Side-Chain Substitutions in a Minibinder Against a Nostocaceae Aldo/Keto Reductase

The target is an aldo/keto reductase from Nostocaceae, and the sequence used here may be a single domain of it.

Target sequence: MSKPLGYFTSTMPGDGSYLDELQQQYGSTFEQLNKVEKLLLLQNIAQTLLGAEINVIGSTVSAEAISTVSPIIQGLYKRVTLTDLLGLAEALVNQLKYQQ

Starting binder, a helical design of 93 residues: SNPVLDKILDKLGTLEDLYWYMVNFANAGEALKGYKMMMAETEKTKARINELYSLMQEAARDFLRAYKEGDKKAAKEYIRQFDSLFAQLHKVN

Structure prediction before any mutation:
């Protein structure tokens, strides 16, 4: 069962924040956005978070991370279903939320 | 040169491995460029970011040419060129 944005963020219904405006427009669980629209949002959010992290850790640590991830990405593309990729994305987001 | 990258490139034995490394590196470069542009406060800074990113894109295109020709040595050199520009982009304030 889907949970509203306030469960995952500091947003409170009626607080006037941008996320509050969005959930009023598209639903508290963003149910009025279709799959492509949600995937475009996820893609852009991931790119923003990635750029911010690279800026913190620098080029050397980034080079090592790319080396580790490149073969994993190839395997994911060839050997994992789209449904399981969504499950993996959910797991990664949960882990990143608590990494500091 | 970057000794960490040199070790990584020495372990990438095939053109396919080099290709996927460059693809993921280019994605990281695009992410860094986007973030730097969001944080830039002056037009001079924005112009420098765009200049560096344009040179990075050129190195990536040169990589693709070397890859299609089967030239592993040249392909690795273009990854090193991309890395050098990436490090310069990272230092932009």
């Amino acid at each position: 069962m889907s949970k509203p944005l306030g469960y995952f963020t500091s947003t409170m219904p009626g607080d006037g924040s941008y996320l509050d405006e969005l959930q009023q427009q598209y639903g508290s669980t963003f149910e009025q956005l279709n799959k492509v629209e949600k995937l475009l949002l996820l893609q852009n959010i991931a790119q923003t978070l990635l750029g911010a992290e690279i800026n913190v850790i620098g080029s050397t640590v980034s080079a090592e991370a790319i080396s580790t991830v490149s073969p994993i990405i190839q395997g994911l593309y060839k050997r994992v279903t789209l449904t399981d990729l969504l499950g993996l994305a959910e797991a990664l987001v949960n882990q990143l939320k608590y990494q500091q | 040169s970057n000794p960490v990258l040199d070790k990584i490139l020495d372990k990438l034995g095939t053109l396919e491995d080099l290709y996927w490394y460059m693809v993921n590196f280019a994605n990281a470069g695009e992410a860094l460029k986007g973030y730097k542009m969001m944080m830039a406060e002056t037009e001079k800074t924005k112009a420098r970011i765009n200049e560096l990113y344009s040179l990075m894109q050129e190195a990536a295109r040169d990589f693709l040419r070397a890859y299609k020709e089967g030239d592993k040595k040249a392909a690795k050199e273009y990854i090193r060129q991309f890395d050098s520009l990436f490090a310069q982009l990272h230092k932009v304030n």

The site is a mostly helical stretch of the target from Q47 to Q74. It mixes hydrophobic residues (L50, I54, I66), small ones (G51, G58, S59, A63, S70) and amides (Q47, N55, Q74). All structures and changes in binding described here come from computation, not from measurement. Each trial modifies the best design so far, called the template, and is compared with it.

Trial 1. Substituting N to F at position 24, E to L at position 30 and L to H at position 32, all in the binder's second helix, gives a large predicted loss. In the template, N24 hydrogen-bonds to target S70, E30 grazes target Q47, and L32 rests against target I54 and N55. The variant cannot be placed reliably on the target. Losing the hydrogen bond or setting a polar ring beside I54 could be responsible, but the effects cannot be separated.

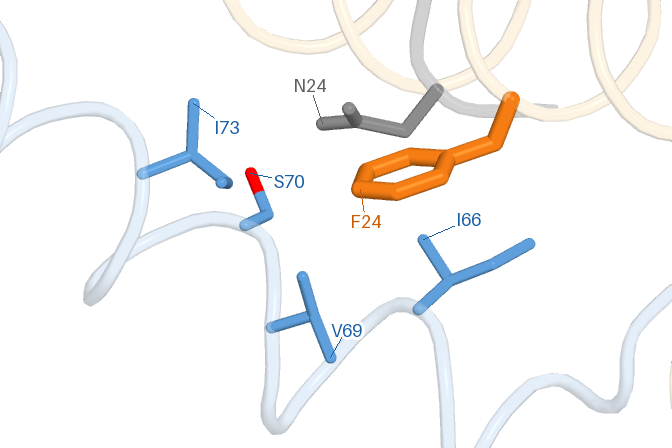
N to F at binder position 24 near target I66, V69, S70 and I73, with the old side chain gray, the new one orange and target residues blue. In every panel, a dashed line is a polar contact in that particular model; the description keeps to bonds found in a majority of the models.

Trial 2. N to G at position 27 is predicted to be neutral. Binder N27 hydrogen-bonds to target Q47, whereas glycine makes no lasting contact. The bond apparently contributes little, as is common when water can satisfy the same polar groups. The template keeps N27.

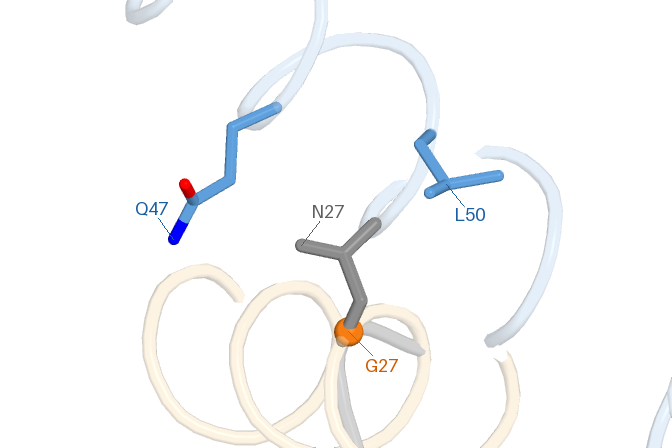
N to G at binder position 27, with target Q47 and L50.

Trial 3. F to Y at position 86, in the fourth helix, leaves the modelled interface about as good as before. Binder F86 lies against target I54, S59 and S62. Tyrosine keeps the S59 contact and hydrogen-bonds to S62, but no longer packs against I54. Elsewhere, target Q47 trades its bond with binder N27 for contact with binder A31. Gains and losses seem to cancel, and F86 stays.

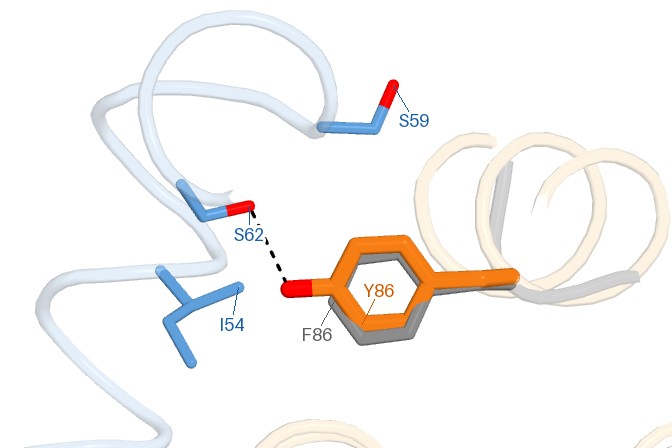
F to Y at binder position 86, with target I54, S59 and S62.

Trial 4. Y to K at position 21 with F to N at position 86 is strongly disfavored by the calculation. Binder Y21 covers target I66 and S67 and hydrogen-bonds to the backbone of A63, while binder F86 meets target I54, S59 and S62. No dependable binding geometry emerges for the variant. Exchanging two aromatic rings for charged or polar groups probably removes too much nonpolar packing.

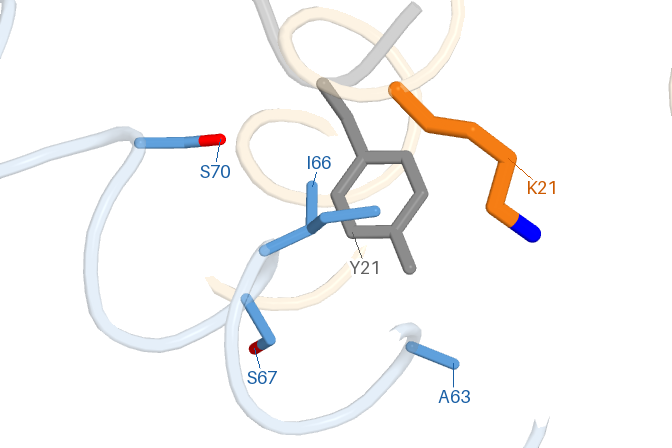
Y to K at binder position 21, overlaid on the template's pose, with target A63, I66, S67 and S70.

Trial 5. With A to Q at position 31, the modelled interface deteriorates. The methyl group of binder A31 sits against target L50, and with glutamine the binder's placement becomes uncertain. This single substitution suggests that a longer, polar side chain fits poorly so close to a leucine.

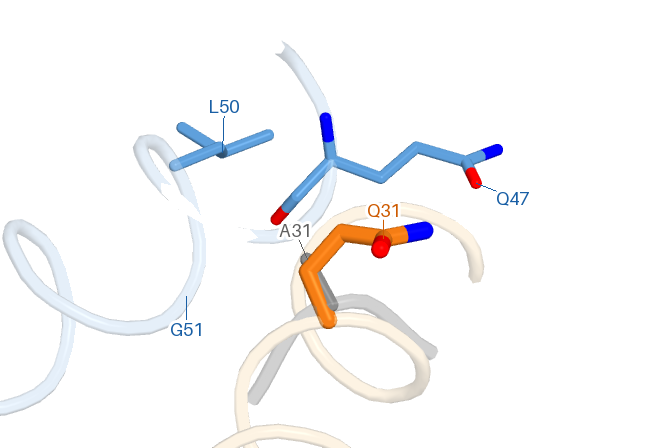
A to Q at binder position 31, with target Q47, L50 and G51.

Trial 6. A to D at positions 28 and 31, together with F to Y at position 86, is predicted to be severely deleterious. Binder A28 lightly touches target I54 and I66, and binder A31 meets target L50; the new contacts cannot be assigned. Because Y86 alone is neutral, suspicion falls on the aspartates, whose charges would be costly to strip of water against a hydrophobic surface.

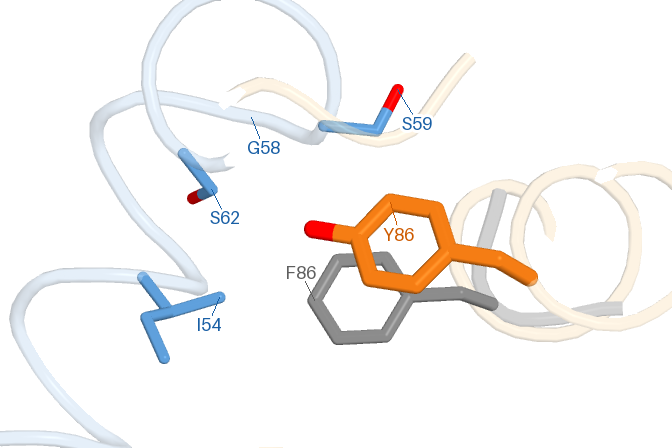
F to Y at binder position 86, overlaid on the template's pose, with target I54, G58, S59 and S62.

Trial 7. A large predicted loss follows A to K at position 28. Although the alanine only brushes target I54 and I66, lysine leaves the complex without a well-defined arrangement. Its length, its charge or both may be at fault. A position that makes little contact can still restrict what fits there.

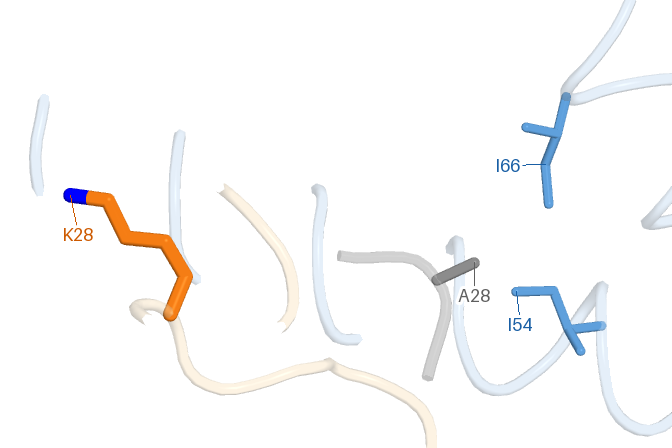
A to K at binder position 28, overlaid on the template's pose, with target I54 and I66.

Trial 8. With F to I at position 25, L to H at position 32 and F to Y at position 86, the modelled interface deteriorates sharply. In the template, F25 contacts target I66 and L32 contacts target I54 and N55; the variant has no trustworthy docked structure. The changes at 25 and 32 are the likelier causes, since each alters the hydrophobic cover of a target isoleucine.

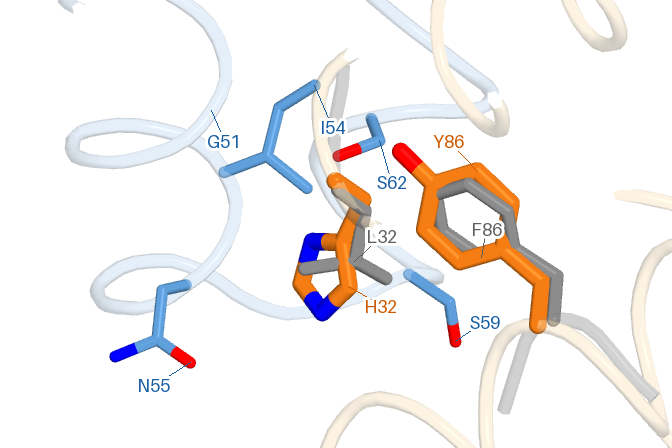
F to Y at binder position 86 and L to H at position 32, with target G51, I54, N55, S59 and S62.

Trial 9. F to Q at position 25 and L to Y at position 32 together bring a large predicted loss. The same contacts are at stake, and again the binder's position is unresolved. Glutamine is plausibly too polar for target I66, and tyrosine too bulky for the space beside target I54 and N55, though neither is tested alone.

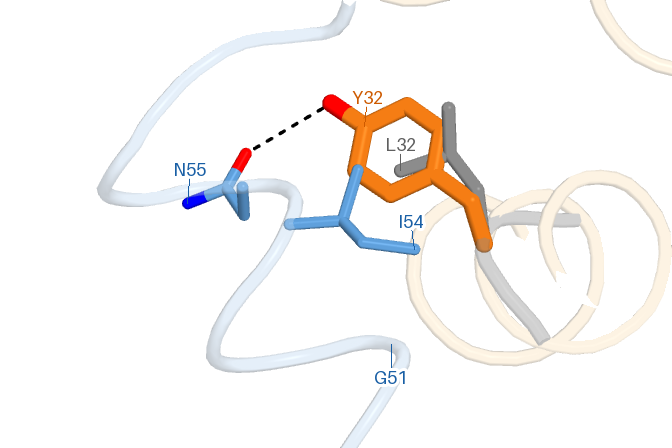
L to Y at binder position 32, with target G51, I54 and N55.

Trial 10. N to F at position 27 with A to V at position 28 is neither favored nor disfavored by the calculation. Binder F27 gives up the hydrogen bond to target Q47 and leans on L50, while binder V28 packs more fully against target I54 and I66. Position 28 thus seems to admit a modest nonpolar side chain, but the added contact brings no net benefit and the pair is not adopted.

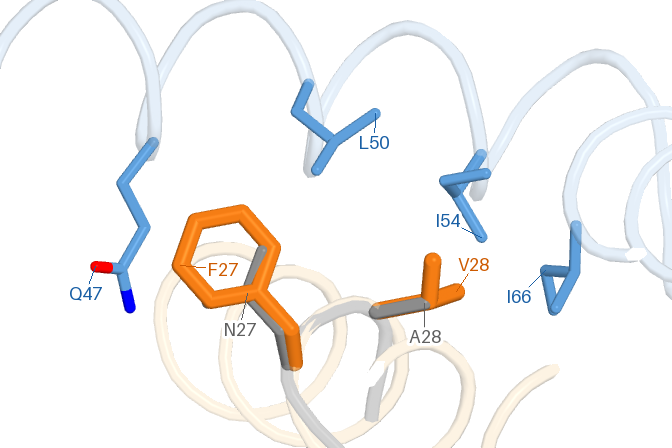
A to V at binder position 28 and N to F at position 27, with target Q47, L50, I54 and I66.

Trial 11. H to V at position 90, in the fourth helix, gives a predicted gain. Binder H90 contacts target N55 and G58 and hydrogen-bonds to the N55 backbone, whereas valine only skims I54, N55, G58 and S59. Target Q47 also exchanges its bond with binder N27 for contact with binder A31, as in the neutral trial 3. The contacts do not explain the gain, though a smaller, nonpolar residue may be easier to accommodate. V90 enters the template.

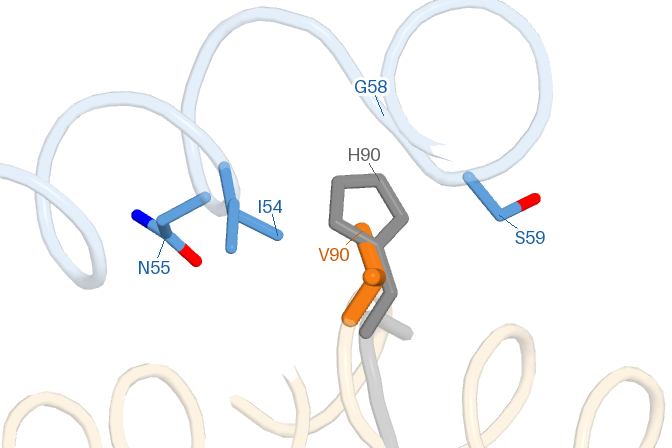
H to V at binder position 90, with target I54, N55, G58 and S59.

Trial 12. L to F at position 32, K to R at position 36 and V to I at position 90 are together strongly disfavored by the calculation. All three template residues adjoin target N55: L32 packs against it, K36 hydrogen-bonds to it and V90 just reaches it. The variant yields no reliable complex. Each substitution is conservative but adds bulk, so crowding is a reasonable inference.

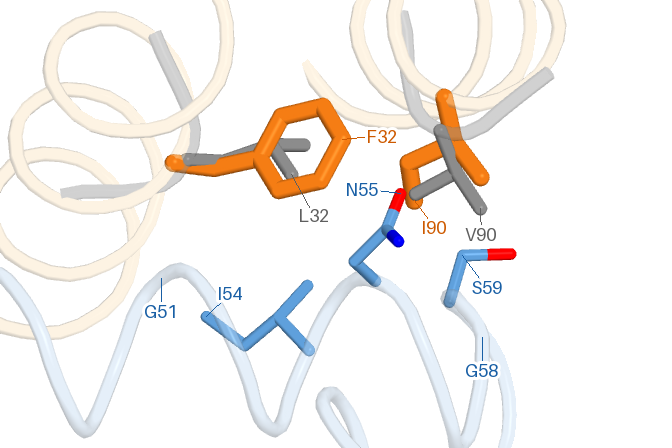
L to F at binder position 32 and V to I at position 90, with target G51, I54, N55, G58 and S59.

Trial 13. V to A at position 4, L to A at position 32 and Y to V at position 35 produce a large predicted loss. Binder V4, in the first helix, meets target T60 and E64; binder L32 meets I54 and N55; and binder Y35 lies across G51, A52 and N55. Where the variant sits is unclear. Shortening all three side chains probably leaves too little surface in contact.

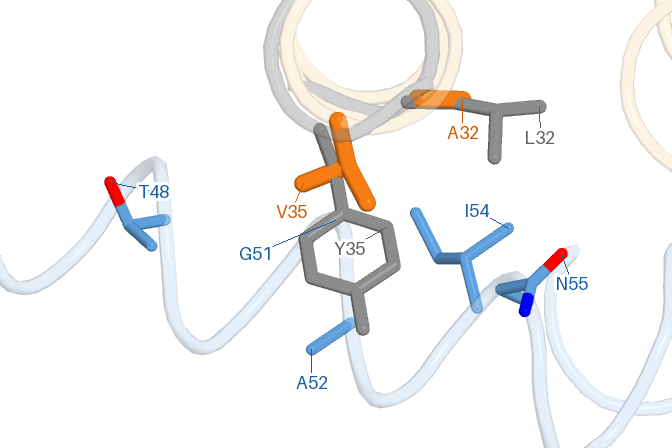
Y to V at binder position 35 and L to A at position 32, with target T48, G51, A52, I54 and N55.

Trial 14. W to I at position 20, Y to F at position 21 and T to S at position 42 are jointly predicted to be deleterious. Binder I20 still touches target Q74 but lacks the hydrogen bond that W20 makes to it in this template. Binder F21 keeps target I66 and S67 but loses the bond to the A63 backbone. Position 42, in a loop, has no stable contact either way. Binder V90 gains packing with target G58, and binder F86 loses it with S62. The two missing hydrogen bonds may together account for the decline.

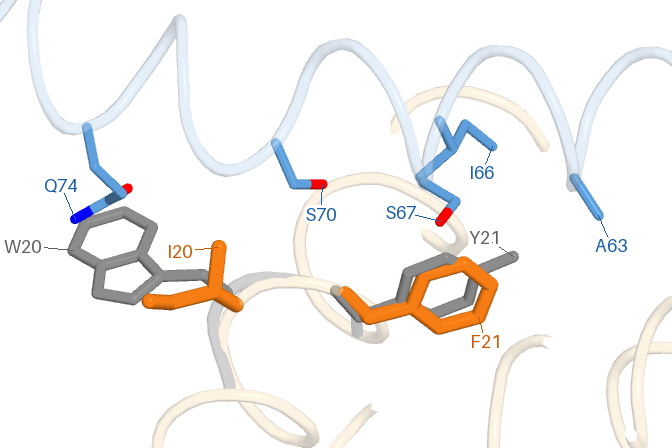
Y to F at binder position 21 and W to I at position 20, with target A63, I66, S67, S70 and Q74.

Trial 15. After W to S at position 20, A to R at position 28 and V to I at position 90, the modelled interface deteriorates greatly. In the template, W20 engages target Q74, A28 lies just within reach of L50, I54 and I66, and V90 is near G58. The variant's contacts are undetermined. Arginine, long and charged like the lysine of trial 7, is a likely cause, though the other changes may contribute.

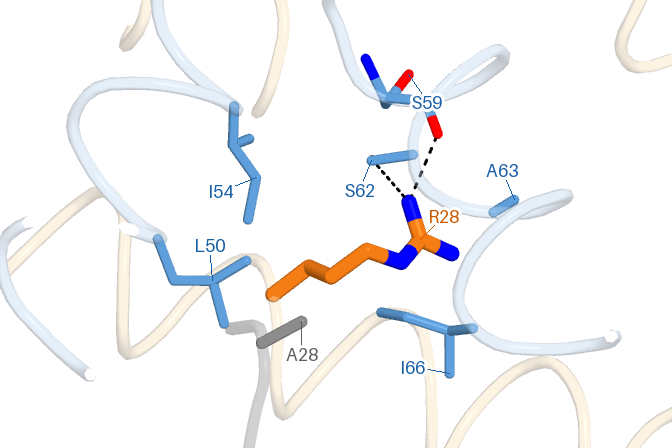
A to R at binder position 28, with target L50, I54, S59, S62, A63 and I66.

Trial 16. W to L at position 20 with L to E at position 64 is predicted to be beneficial. Binder L20 forgoes the hydrogen bond to target Q74 but packs against both Q74 and S70, and binder I8 gains contact with target E64. The binder's own position 64, in the third helix, has no persistent target contact before or after. A better fit of leucine is plausible, but an indirect effect of the glutamate cannot be excluded. Both join the template.

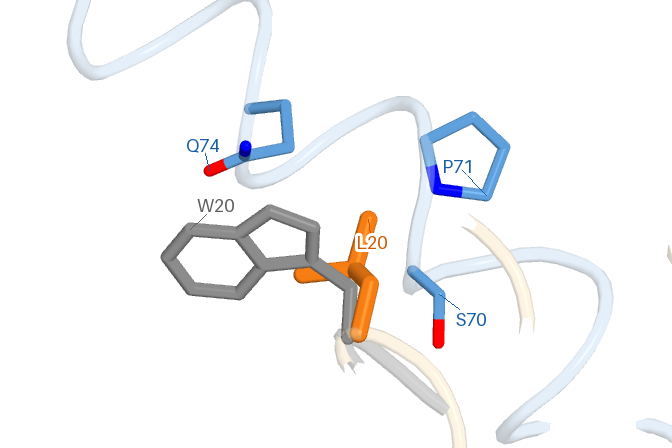
W to L at binder position 20, with target S70, P71 and Q74.

Trial 17. With L to N at position 20, Y to F at position 21 and F to Y at position 25, the modelled interface improves. Binder N20 keeps contact with target Q74 but not S70. Binder F21 retains I66 and S67 while losing the bond to the target's A63 backbone. Binder Y25 keeps target I66, adds A63 and hydrogen-bonds to the S59 backbone. Binder N24 and V90 also gain packing against target I66 and G58, respectively. The new backbone bond may offset the lost one, a compensation absent from trial 14, although no substitution is isolated. All three are carried forward.

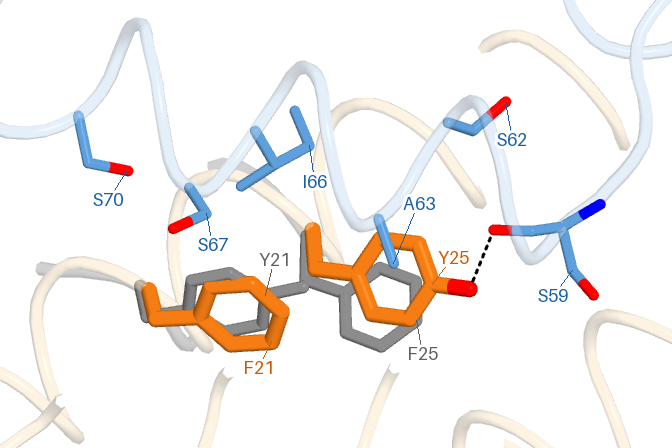
Y to F at binder position 21 and F to Y at position 25, with target S59, S62, A63, I66, S67 and S70.

The design from trial 17 is the best overall, with a confidently modelled interface and a large predicted gain over the start. Its new residues are N20, F21, Y25, E64 and V90.

Final sequence: SNPVLDKILDKLGTLEDLYNFMVNYANAGEALKGYKMMMAETEKTKARINELYSLMQEAARDFERAYKEGDKKAAKEYIRQFDSLFAQLVKVN

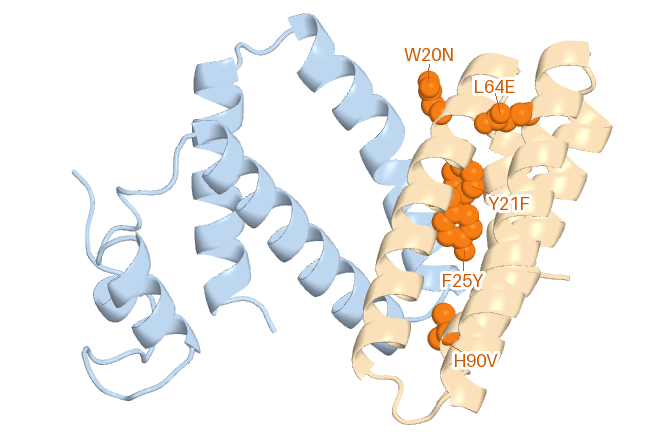
The final complex, with the target pale blue, the binder pale orange and side chains that differ from the start as orange spheres.

The predictions favor a binder whose second helix covers target L50, I54 and I66 with closely fitted, largely nonpolar side chains. This means aromatic rings at binder positions 21 and 25, a small nonpolar residue at 28, alanine at 31 and leucine at 32, although that leucine is only ever replaced alongside other changes. In the best model, binder N24, Y25 and K36 hydrogen-bond to target S70, the S59 backbone and N55, respectively, while binder V4, I8, Y35 and an aromatic residue at 86 extend the packing. Valine is favored over histidine at 90, and positions 20 and 27 accept varied chemistry. The calculations disfavor charged residues at 28, larger polar ones at 31, and combinations that strip away aromatic rings or add bulk around target N55.